Tuning a minibinder against Brachyspira QueH

The target is the epoxyqueuosine reductase QueH from Brachyspira, possibly just one domain of it: MKEKLVVHTCCAVCMCYPRTLLEDYDTIFYFYNPNIYPIEEYNRRRDEFIKFTKDNNIEIHIEENEAYIKDWYNDIKGFENEPEKGARCNICFKHRIAKAFEYAHSINAKYVTTVMSVSPHKNSKAIEMIGSSIASKYDNIEYLHIDFKKKDGFKKTNIIANEAGLYRQHYCGCEFSIRN

The starting design is a 71-residue minibinder: QPERTFRSPAEVFAYVKRRAGIEAHDEFLDEFVRAMPELFRMSDAELERSAREIARVLPRFYLRYLRRRRQ

In silico complex, binder last:
Amino acid sequence: MKEKLVVHTCCAVCMCYPRTLLEDYDTIFYFYNPNIYPIEEYNRRRDEFIKFTKDNNIEIHIEENEAYIKDWYNDIKGFENEPEKGARCNICFKHRIAKAFEYAHSINAKYVTTVMSVSPHKNSKAIEMIGSSIASKYDNIEYLHIDFKKKDGFKKTNIIANEAGLYRQHYCGCEFSIRN
Amino acid sequence: QPERTFRSPAEVFAYVKRRAGIEAHDEFLDEFVRAMPELFRMSDAELERSAREIARVLPRFYLRYLRRRRQ
């Protein structure tokens, strides 16, 4: 019996290759991205995620509520002017991964991971440290360490995304990354 | 109090949870996340020295030190 794995998912592009590395698990792709601004960009990424996962028969959970946007802005308050890959981005990673752990706990899942780490523009070491540190709060949930970049994972991601005609993003989604 | 050796941040966080509870764990994690850019700028030698010093004198002094640095 495959163990349940919750996969925090930033977008369809980010998951299109990494999902093929998770076949040993009973996966749920968890969409929680209150950082994405403006609402039109959020809707574009969410709707593409829904279409891609439906077309591929992938199990998902979408976590959205107006209150979560306020929670995210409260968490990054004071760090708006930080450079990319700085403290604001690490707070954003923690915020989103922590929510995935709360969901995983609620469904008795054994593992959490995130596809955010496939991107060369994101600090994978920071993401891994944050994920494992959150996991230490839970007795029965582990952060699953998977190197999605190995064997040219980012290149494979781009190839699959292009073949599927997926929307190609030009910023992480945070309003403060537009100006930096 | 006995000396402790921590091999990873996750072991430190688990120790904090066991000794001081979930609220302390969450506060320390927030402080750690905010400090990560500074930590990543350190050389491997600086990180090793810092980690060993913290592990030796911990956890009470380390938690208070991190809190003061962030205020």

At the site, the binder's second helix lays Leu29 and Val33 against a helical surface formed by QueH Asn90, Ile91, Lys94, Ile130 and Ile134. Its first helix sits by QueH Ser132, Ser133 and Lys137, and the loop after its second helix reaches toward QueH Gly86 and Ala126.

All structures and binding outcomes here come from computation, and none has been measured. Every mutation is in the binder, and each variant is compared with the baseline, the best design so far.

What does Leu29Ile do in the second helix? It is predicted to be strongly deleterious. Leucine rests against QueH Lys94 and Ile134, whereas the variant cannot be placed reliably on the target. Isoleucine is just as large and greasy, but it branches next to the backbone, which may suit this helical position poorly.

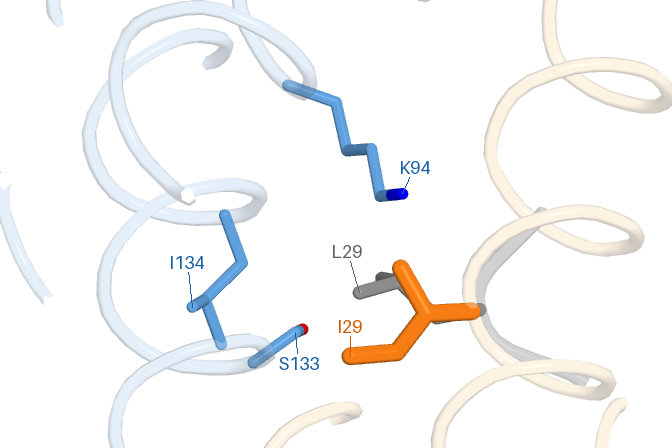
Leu29Ile near target Lys94, Ser133 and Ile134, with the old side chain gray, the new one orange and target residues blue. These views use one predicted model apiece and draw its polar contacts as dashes; some don't hold up in repeat predictions, and the text doesn't count them.

How about Val33Ile, one turn along? This underperforms badly in silico. Valine nestles among QueH Asn90, Ile91, Lys94 and Ile130, and with isoleucine no dependable binding arrangement emerges. Both residues are beta-branched, so the likely issue is a lack of room for the extra carbon.

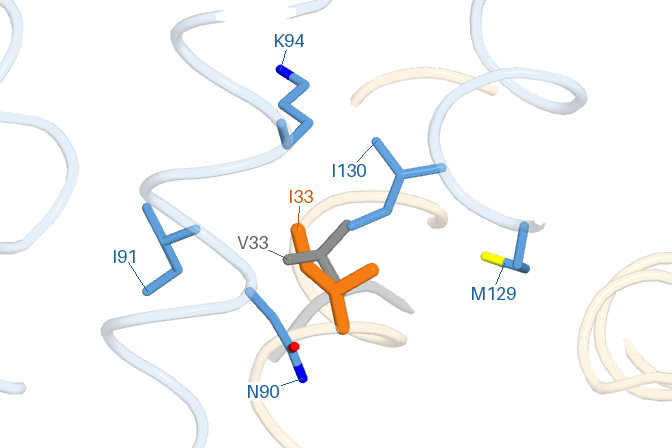
Val33Ile near target Asn90, Ile91, Lys94, Met129 and Ile130.

What happens with Glu23Arg/Glu38Gly, in the second helix and the loop? The pair is predicted to be beneficial and becomes the baseline. Position 23 makes no lasting target contact either way, and Gly38 only grazes QueH Lys85. Elsewhere, binder Glu48 settles against QueH Lys125 while binder Phe40 leaves QueH Met129. These contacts do not clearly explain the gain, and neither mutation can be credited alone.

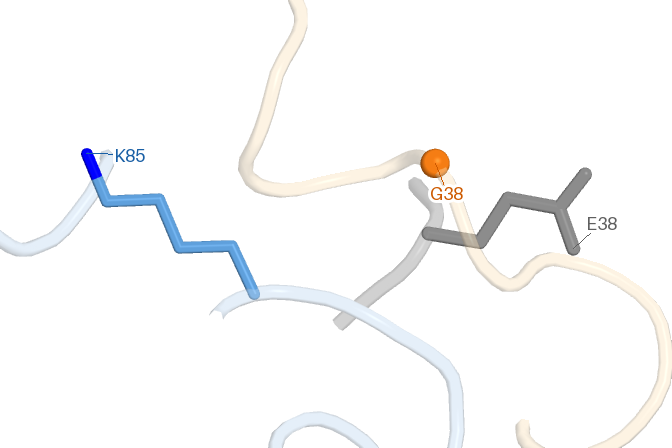
Glu38Gly near target Lys85, with the old binder laid onto the new pose.

What comes of Pro37Gly in the loop? It outperforms the baseline in silico and is carried forward. Proline lies against QueH Gly86 and Ala87, while glycine merely brushes these and Asn90. Binder Glu48 and Ile54 also lose their packing on QueH Lys125 and Met129. Added contact is thus an unlikely explanation; perhaps a small, flexible residue lets the loop settle more comfortably.

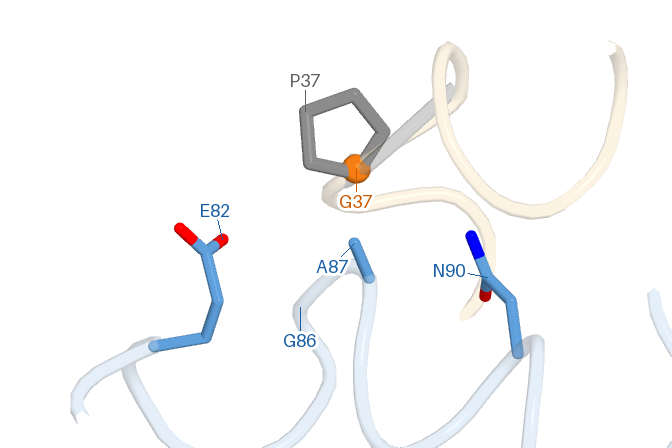
Pro37Gly near target Glu82, Gly86, Ala87 and Asn90.

How does the second helix take His25Tyr/Leu29Arg? The prediction is strongly deleterious, and the binder's placement becomes uncertain. His25 normally hydrogen-bonds to QueH Ser136 and the Ser133 backbone while leaning on Lys137. Tyrosine is longer and may miss those partners, and arginine brings a positive charge to where Leu29 meets QueH Lys94 and Ile134. Either could be responsible.

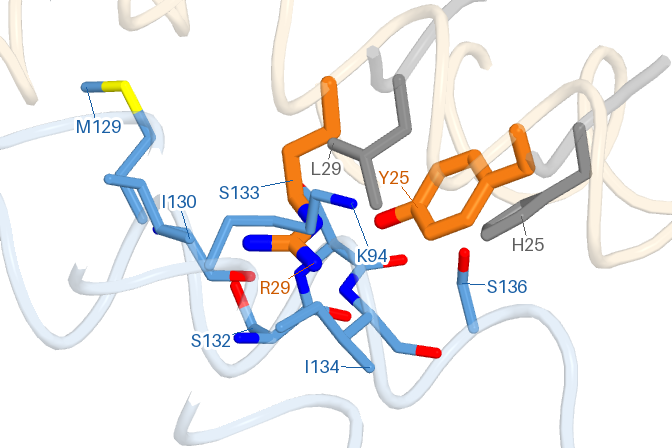
His25Tyr/Leu29Arg near target Lys94, Ser133, Ile134 and Ser136, with the variant laid onto the earlier design's pose.

What about Val12Phe/Ala20Gly in the first helix? This variant outperforms in silico and takes over as the baseline. Neither position keeps a hold on the target, before or after. However, the binder's Ala14 backbone gains a hydrogen bond to QueH Ser136, and its Phe40 gains packing on QueH Asn90 and Ile130. The pair may act indirectly by adjusting how the binder sits, though their separate roles are unknown.

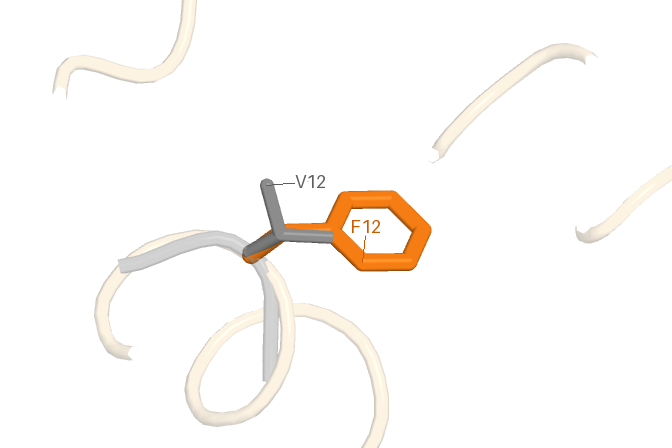
Val12Phe, with no target residue close enough to be drawn.

In the third helix, what is the effect of Leu47Phe? It is predicted to be strongly deleterious. Leucine contacts QueH Lys125 and Ala126, and phenylalanine extends that reach to Asn123 and Met129. The binder's Gly37 backbone also gains a hydrogen bond to QueH Asn90, but binder Asp44 and Ile54 lose their packing on QueH Lys125 and Met129. The ring may win its contacts by displacing the rest of the helix.

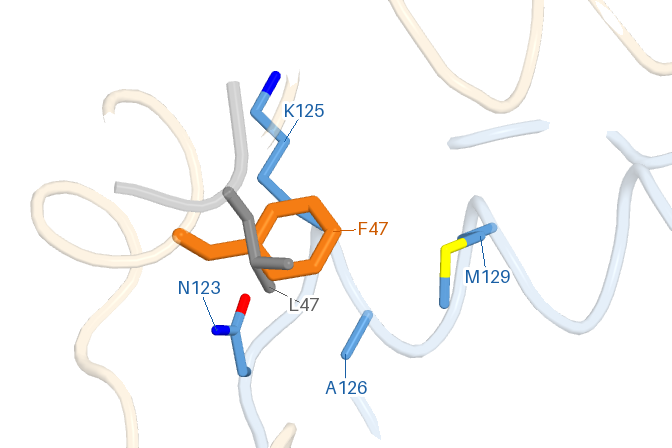
Leu47Phe near target Asn123, Lys125, Ala126 and Met129.

Back in the loop, how does Leu39Trp fare? It underperforms by a wide margin in silico. Leucine lightly skirts QueH Asn90, Asn123, Ala126, Met129 and Ile130, whereas tryptophan only grazes Asn123. Binder Asp44 moves away from the like charge of QueH Asp147, but also comes off Lys125. The bulky indole probably cannot fit where leucine sits.

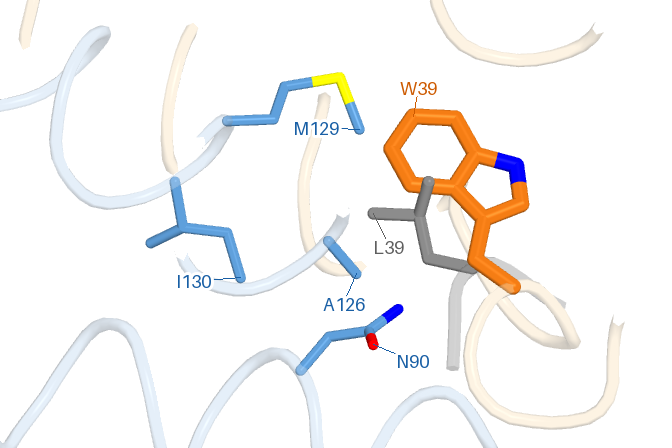
Leu39Trp near target Asn90, Ala126, Met129 and Ile130.

And Phe40Asn, next door? This is predicted to be deleterious. In the baseline, the ring packs among QueH Lys85, Cys89, Asn90, Phe93, Ala126, Ile127 and Ile130. Asparagine keeps Lys85 and Phe93 and hydrogen-bonds to Asn90, while binder Leu47 picks up QueH Met129. A new polar bond apparently cannot repay the loss of so much hydrophobic packing.

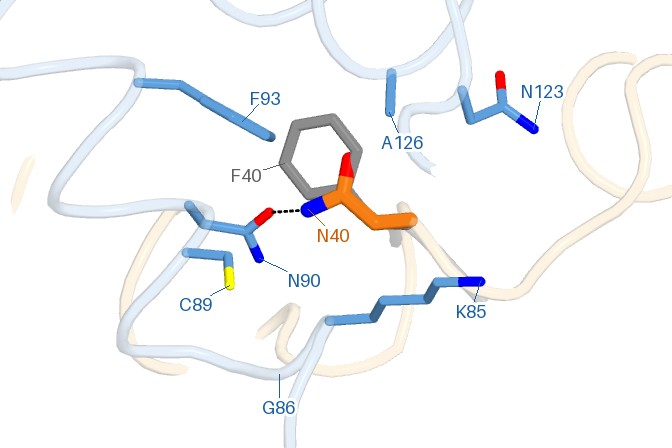
Phe40Asn near target Lys85, Gly86, Cys89, Asn90, Phe93, Asn123 and Ala126.

Where does Leu39Met/Leu47Ala leave the design? It underperforms in silico. Met39 gives up leucine's light contacts, and Ala47 keeps QueH Lys125 but no longer reaches Ala126. Binder Phe40 gains QueH Met129, yet binder Leu29 leaves QueH Ser133, and the backbones of binder Val33 and Met36 lose their hydrogen bonds to QueH Asn90. The leucines may help seat this region, although the pair does not reveal which matters more.

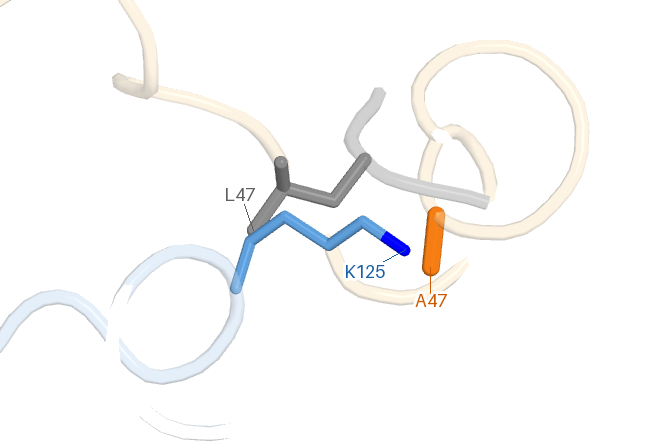
Leu47Ala near target Lys125, with the old binder laid onto the new pose.

What does Gly37His do to the loop? The change is predicted to be strongly deleterious. Like glycine, histidine makes only glancing contact around QueH Lys85, Gly86 and Asn90, but the binder shifts. Its Met36 loses the backbone hydrogen bond to QueH Asn90, and its Phe40 pulls away from QueH Lys85 and Cys89. Since glycine also beats proline here, the position seems to favor minimal bulk or a freer backbone.

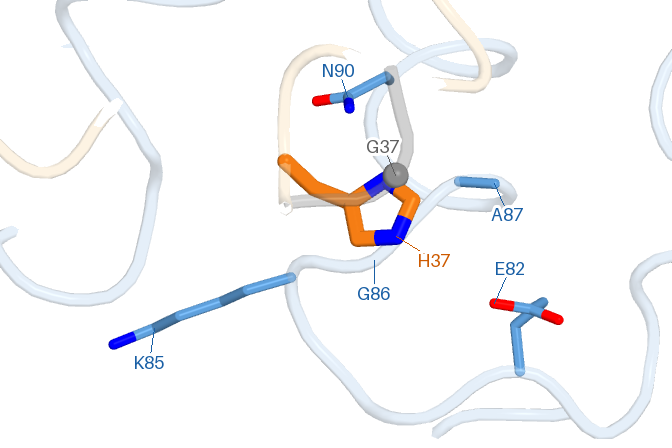
Gly37His near target Glu82, Lys85, Gly86, Ala87 and Asn90.

How does His25Phe/Arg41Met compare? It falls far below the baseline in silico, with no trustworthy placement on the target. Phenylalanine cannot make histidine's hydrogen bonds to QueH Ser133 and Ser136. Nor can methionine replace those from Arg41, in the loop, to the backbone of QueH Glu84 and Lys85. Stripping polar anchors from both ends of the interface is a plausible cause, though their shares cannot be separated.

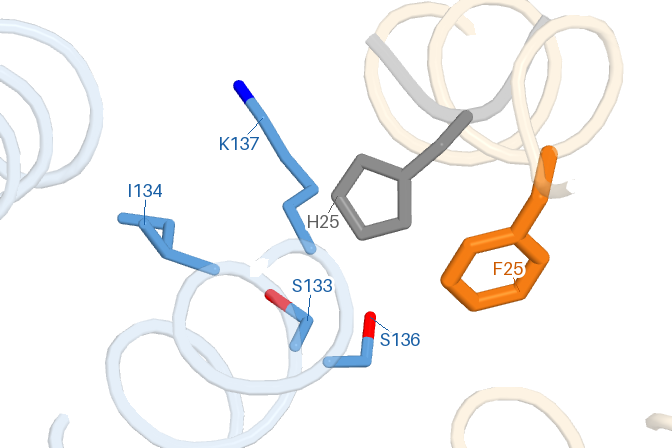
His25Phe near target Ser133, Ile134, Ser136 and Lys137.

What follows from Phe13Asn/Ala51Arg, in the first and third helices? The pair is predicted to be strongly deleterious, and the model cannot settle on a complex. Phe13 lies against QueH Ser133, and Ala51 just brushes QueH Met129. Asparagine removes a broad nonpolar surface, while arginine puts a long, charged chain beside a hydrophobic residue. Either might unseat the binder.

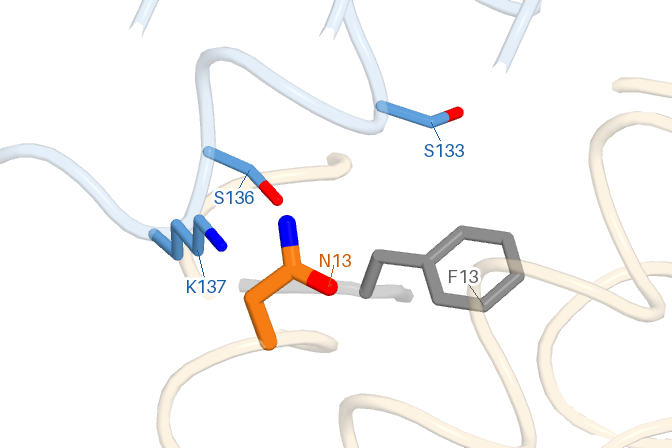
Phe13Asn near target Ser133, Ser136 and Lys137, with the variant laid onto the earlier design's pose.

What about Phe40Asp/Asp44Lys? This variant underperforms severely in silico. Asp40 retains none of the ring's packing. Asp44, in the third helix, hydrogen-bonds to QueH Ser124 and the Lys125 backbone despite lying near Asp147. Lysine might seem a better match for that negative neighbor, but it makes no lasting contact, and binder Ala14, Leu29 and Val33 lose interactions too. The result fits a need for hydrophobic bulk at position 40, without isolating it.

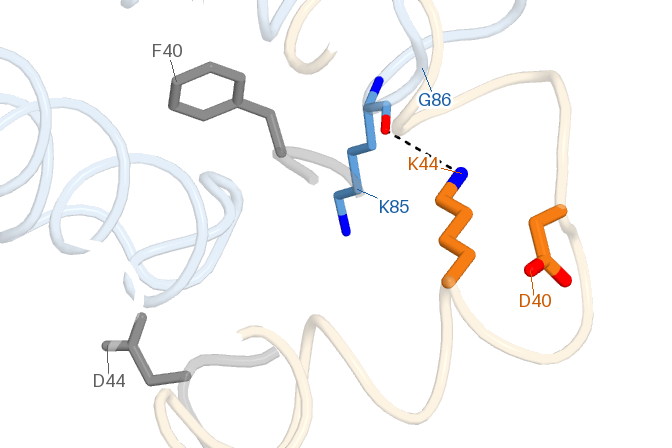
Phe40Asp/Asp44Lys near target Lys85 and Gly86, with the old binder laid onto the new pose.

How does the second helix respond to Ile22Asp/Leu29Trp? The predicted effect is strongly deleterious, and where the binder sits is left in doubt. Ile22 only skims QueH Lys137, while Leu29 fits against QueH Lys94, Ser133 and Ile134. Tryptophan may be too large for that space, but aspartate could also disturb the helix.

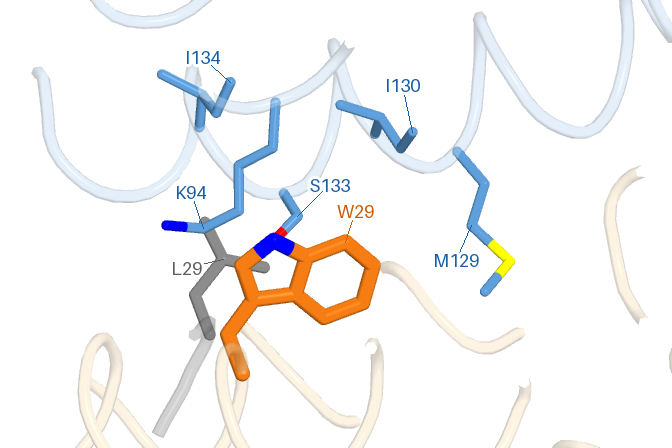
Leu29Trp near target Lys94, Met129, Ile130, Ser133 and Ile134.

What is the result of Ala10Ser/Leu29Ile? It underperforms heavily in silico. In the first helix, Ser10 turns alanine's packing on QueH Ser132 into a hydrogen bond, while Ile29 trades QueH Ile134 for Lys137. Binder Phe13 and Met36 gain some packing, but the hydrogen bonds from binder Ala14 to QueH Ser136 and binder His25 to QueH Ser133 disappear. Isoleucine is the likelier culprit, given its earlier showing alone.

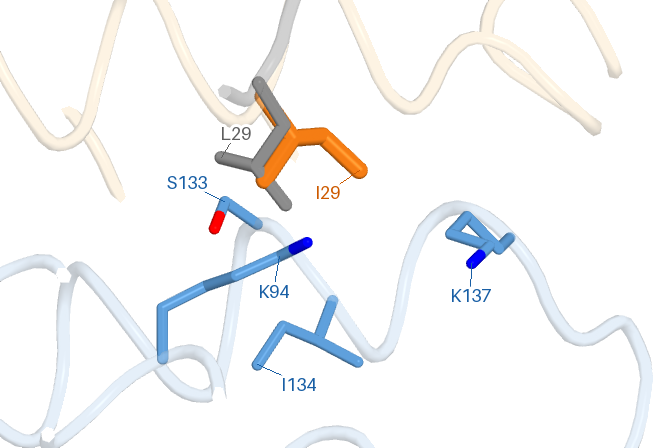
Leu29Ile near target Lys94, Ser133, Ile134 and Lys137.

What does Leu29Met do at the same position? It is predicted to be neutral, so the baseline stands. Methionine keeps QueH Lys94 and Ser133 and exchanges Ile134 for Ile130. Like leucine, it is hydrophobic, moderate in size and unbranched next to the backbone, which may be why it is tolerated.

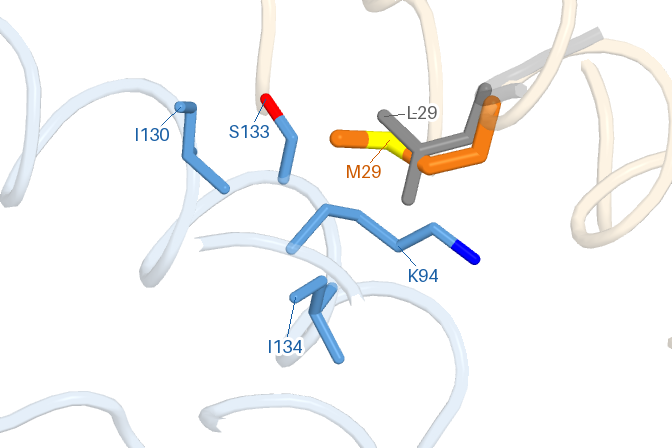
Leu29Met near target Lys94, Ile130, Ser133 and Ile134.

The best design overall carries Val12Phe/Ala20Gly/Glu23Arg/Pro37Gly/Glu38Gly. It far outperforms the start in silico, and its interface is modelled with confidence: QPERTFRSPAEFFAYVKRRGGIRAHDEFLDEFVRAMGGLFRMSDAELERSAREIARVLPRFYLRYLRRRRQ

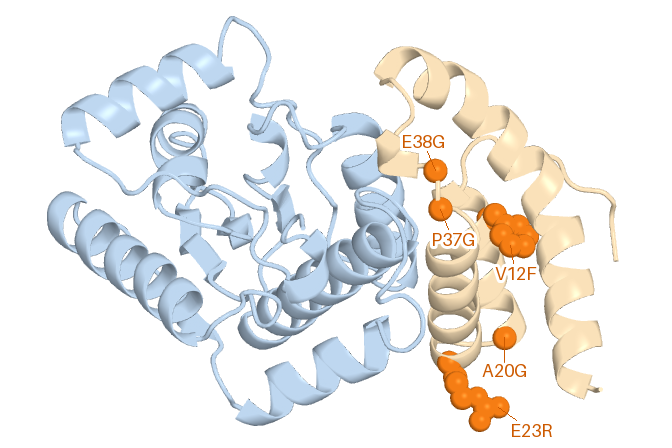
The whole final complex, with the target pale blue, the binder pale orange and side chains that differ from the start as orange spheres.

For this surface of QueH, the predictions favor a closely fitted hydrophobic center. That means leucine or methionine at binder position 29 beside QueH Lys94, valine at 33 beside QueH Ile91 and Ile130, and phenylalanine at 40 among QueH Cys89, Phe93 and Ile127. They also favor keeping leucine at binder positions 39 and 47, and glycine at 37 where the loop passes QueH Gly86.

Around that center, the favored design uses polar anchors: binder His25 to QueH Ser133 and Ser136, Arg41 to the target backbone at Glu84 and Lys85, and Asp44 to QueH Ser124 and Lys125. These, like binder Phe13, are changed only in pairs, so their individual importance is less certain. Binder Lys17, Asp26, Asp30 and Glu48 add modelled salt bridges to QueH Asp139, Lys137, Lys94 and Lys125, respectively.

The predictions argue against isoleucine at binder position 29 or 33, bulky rings at 37, 39 or 47, and a small polar residue at 40. They favor preserving the fit of the center and seeking gains in the loop's backbone and at positions with little direct contact with the target.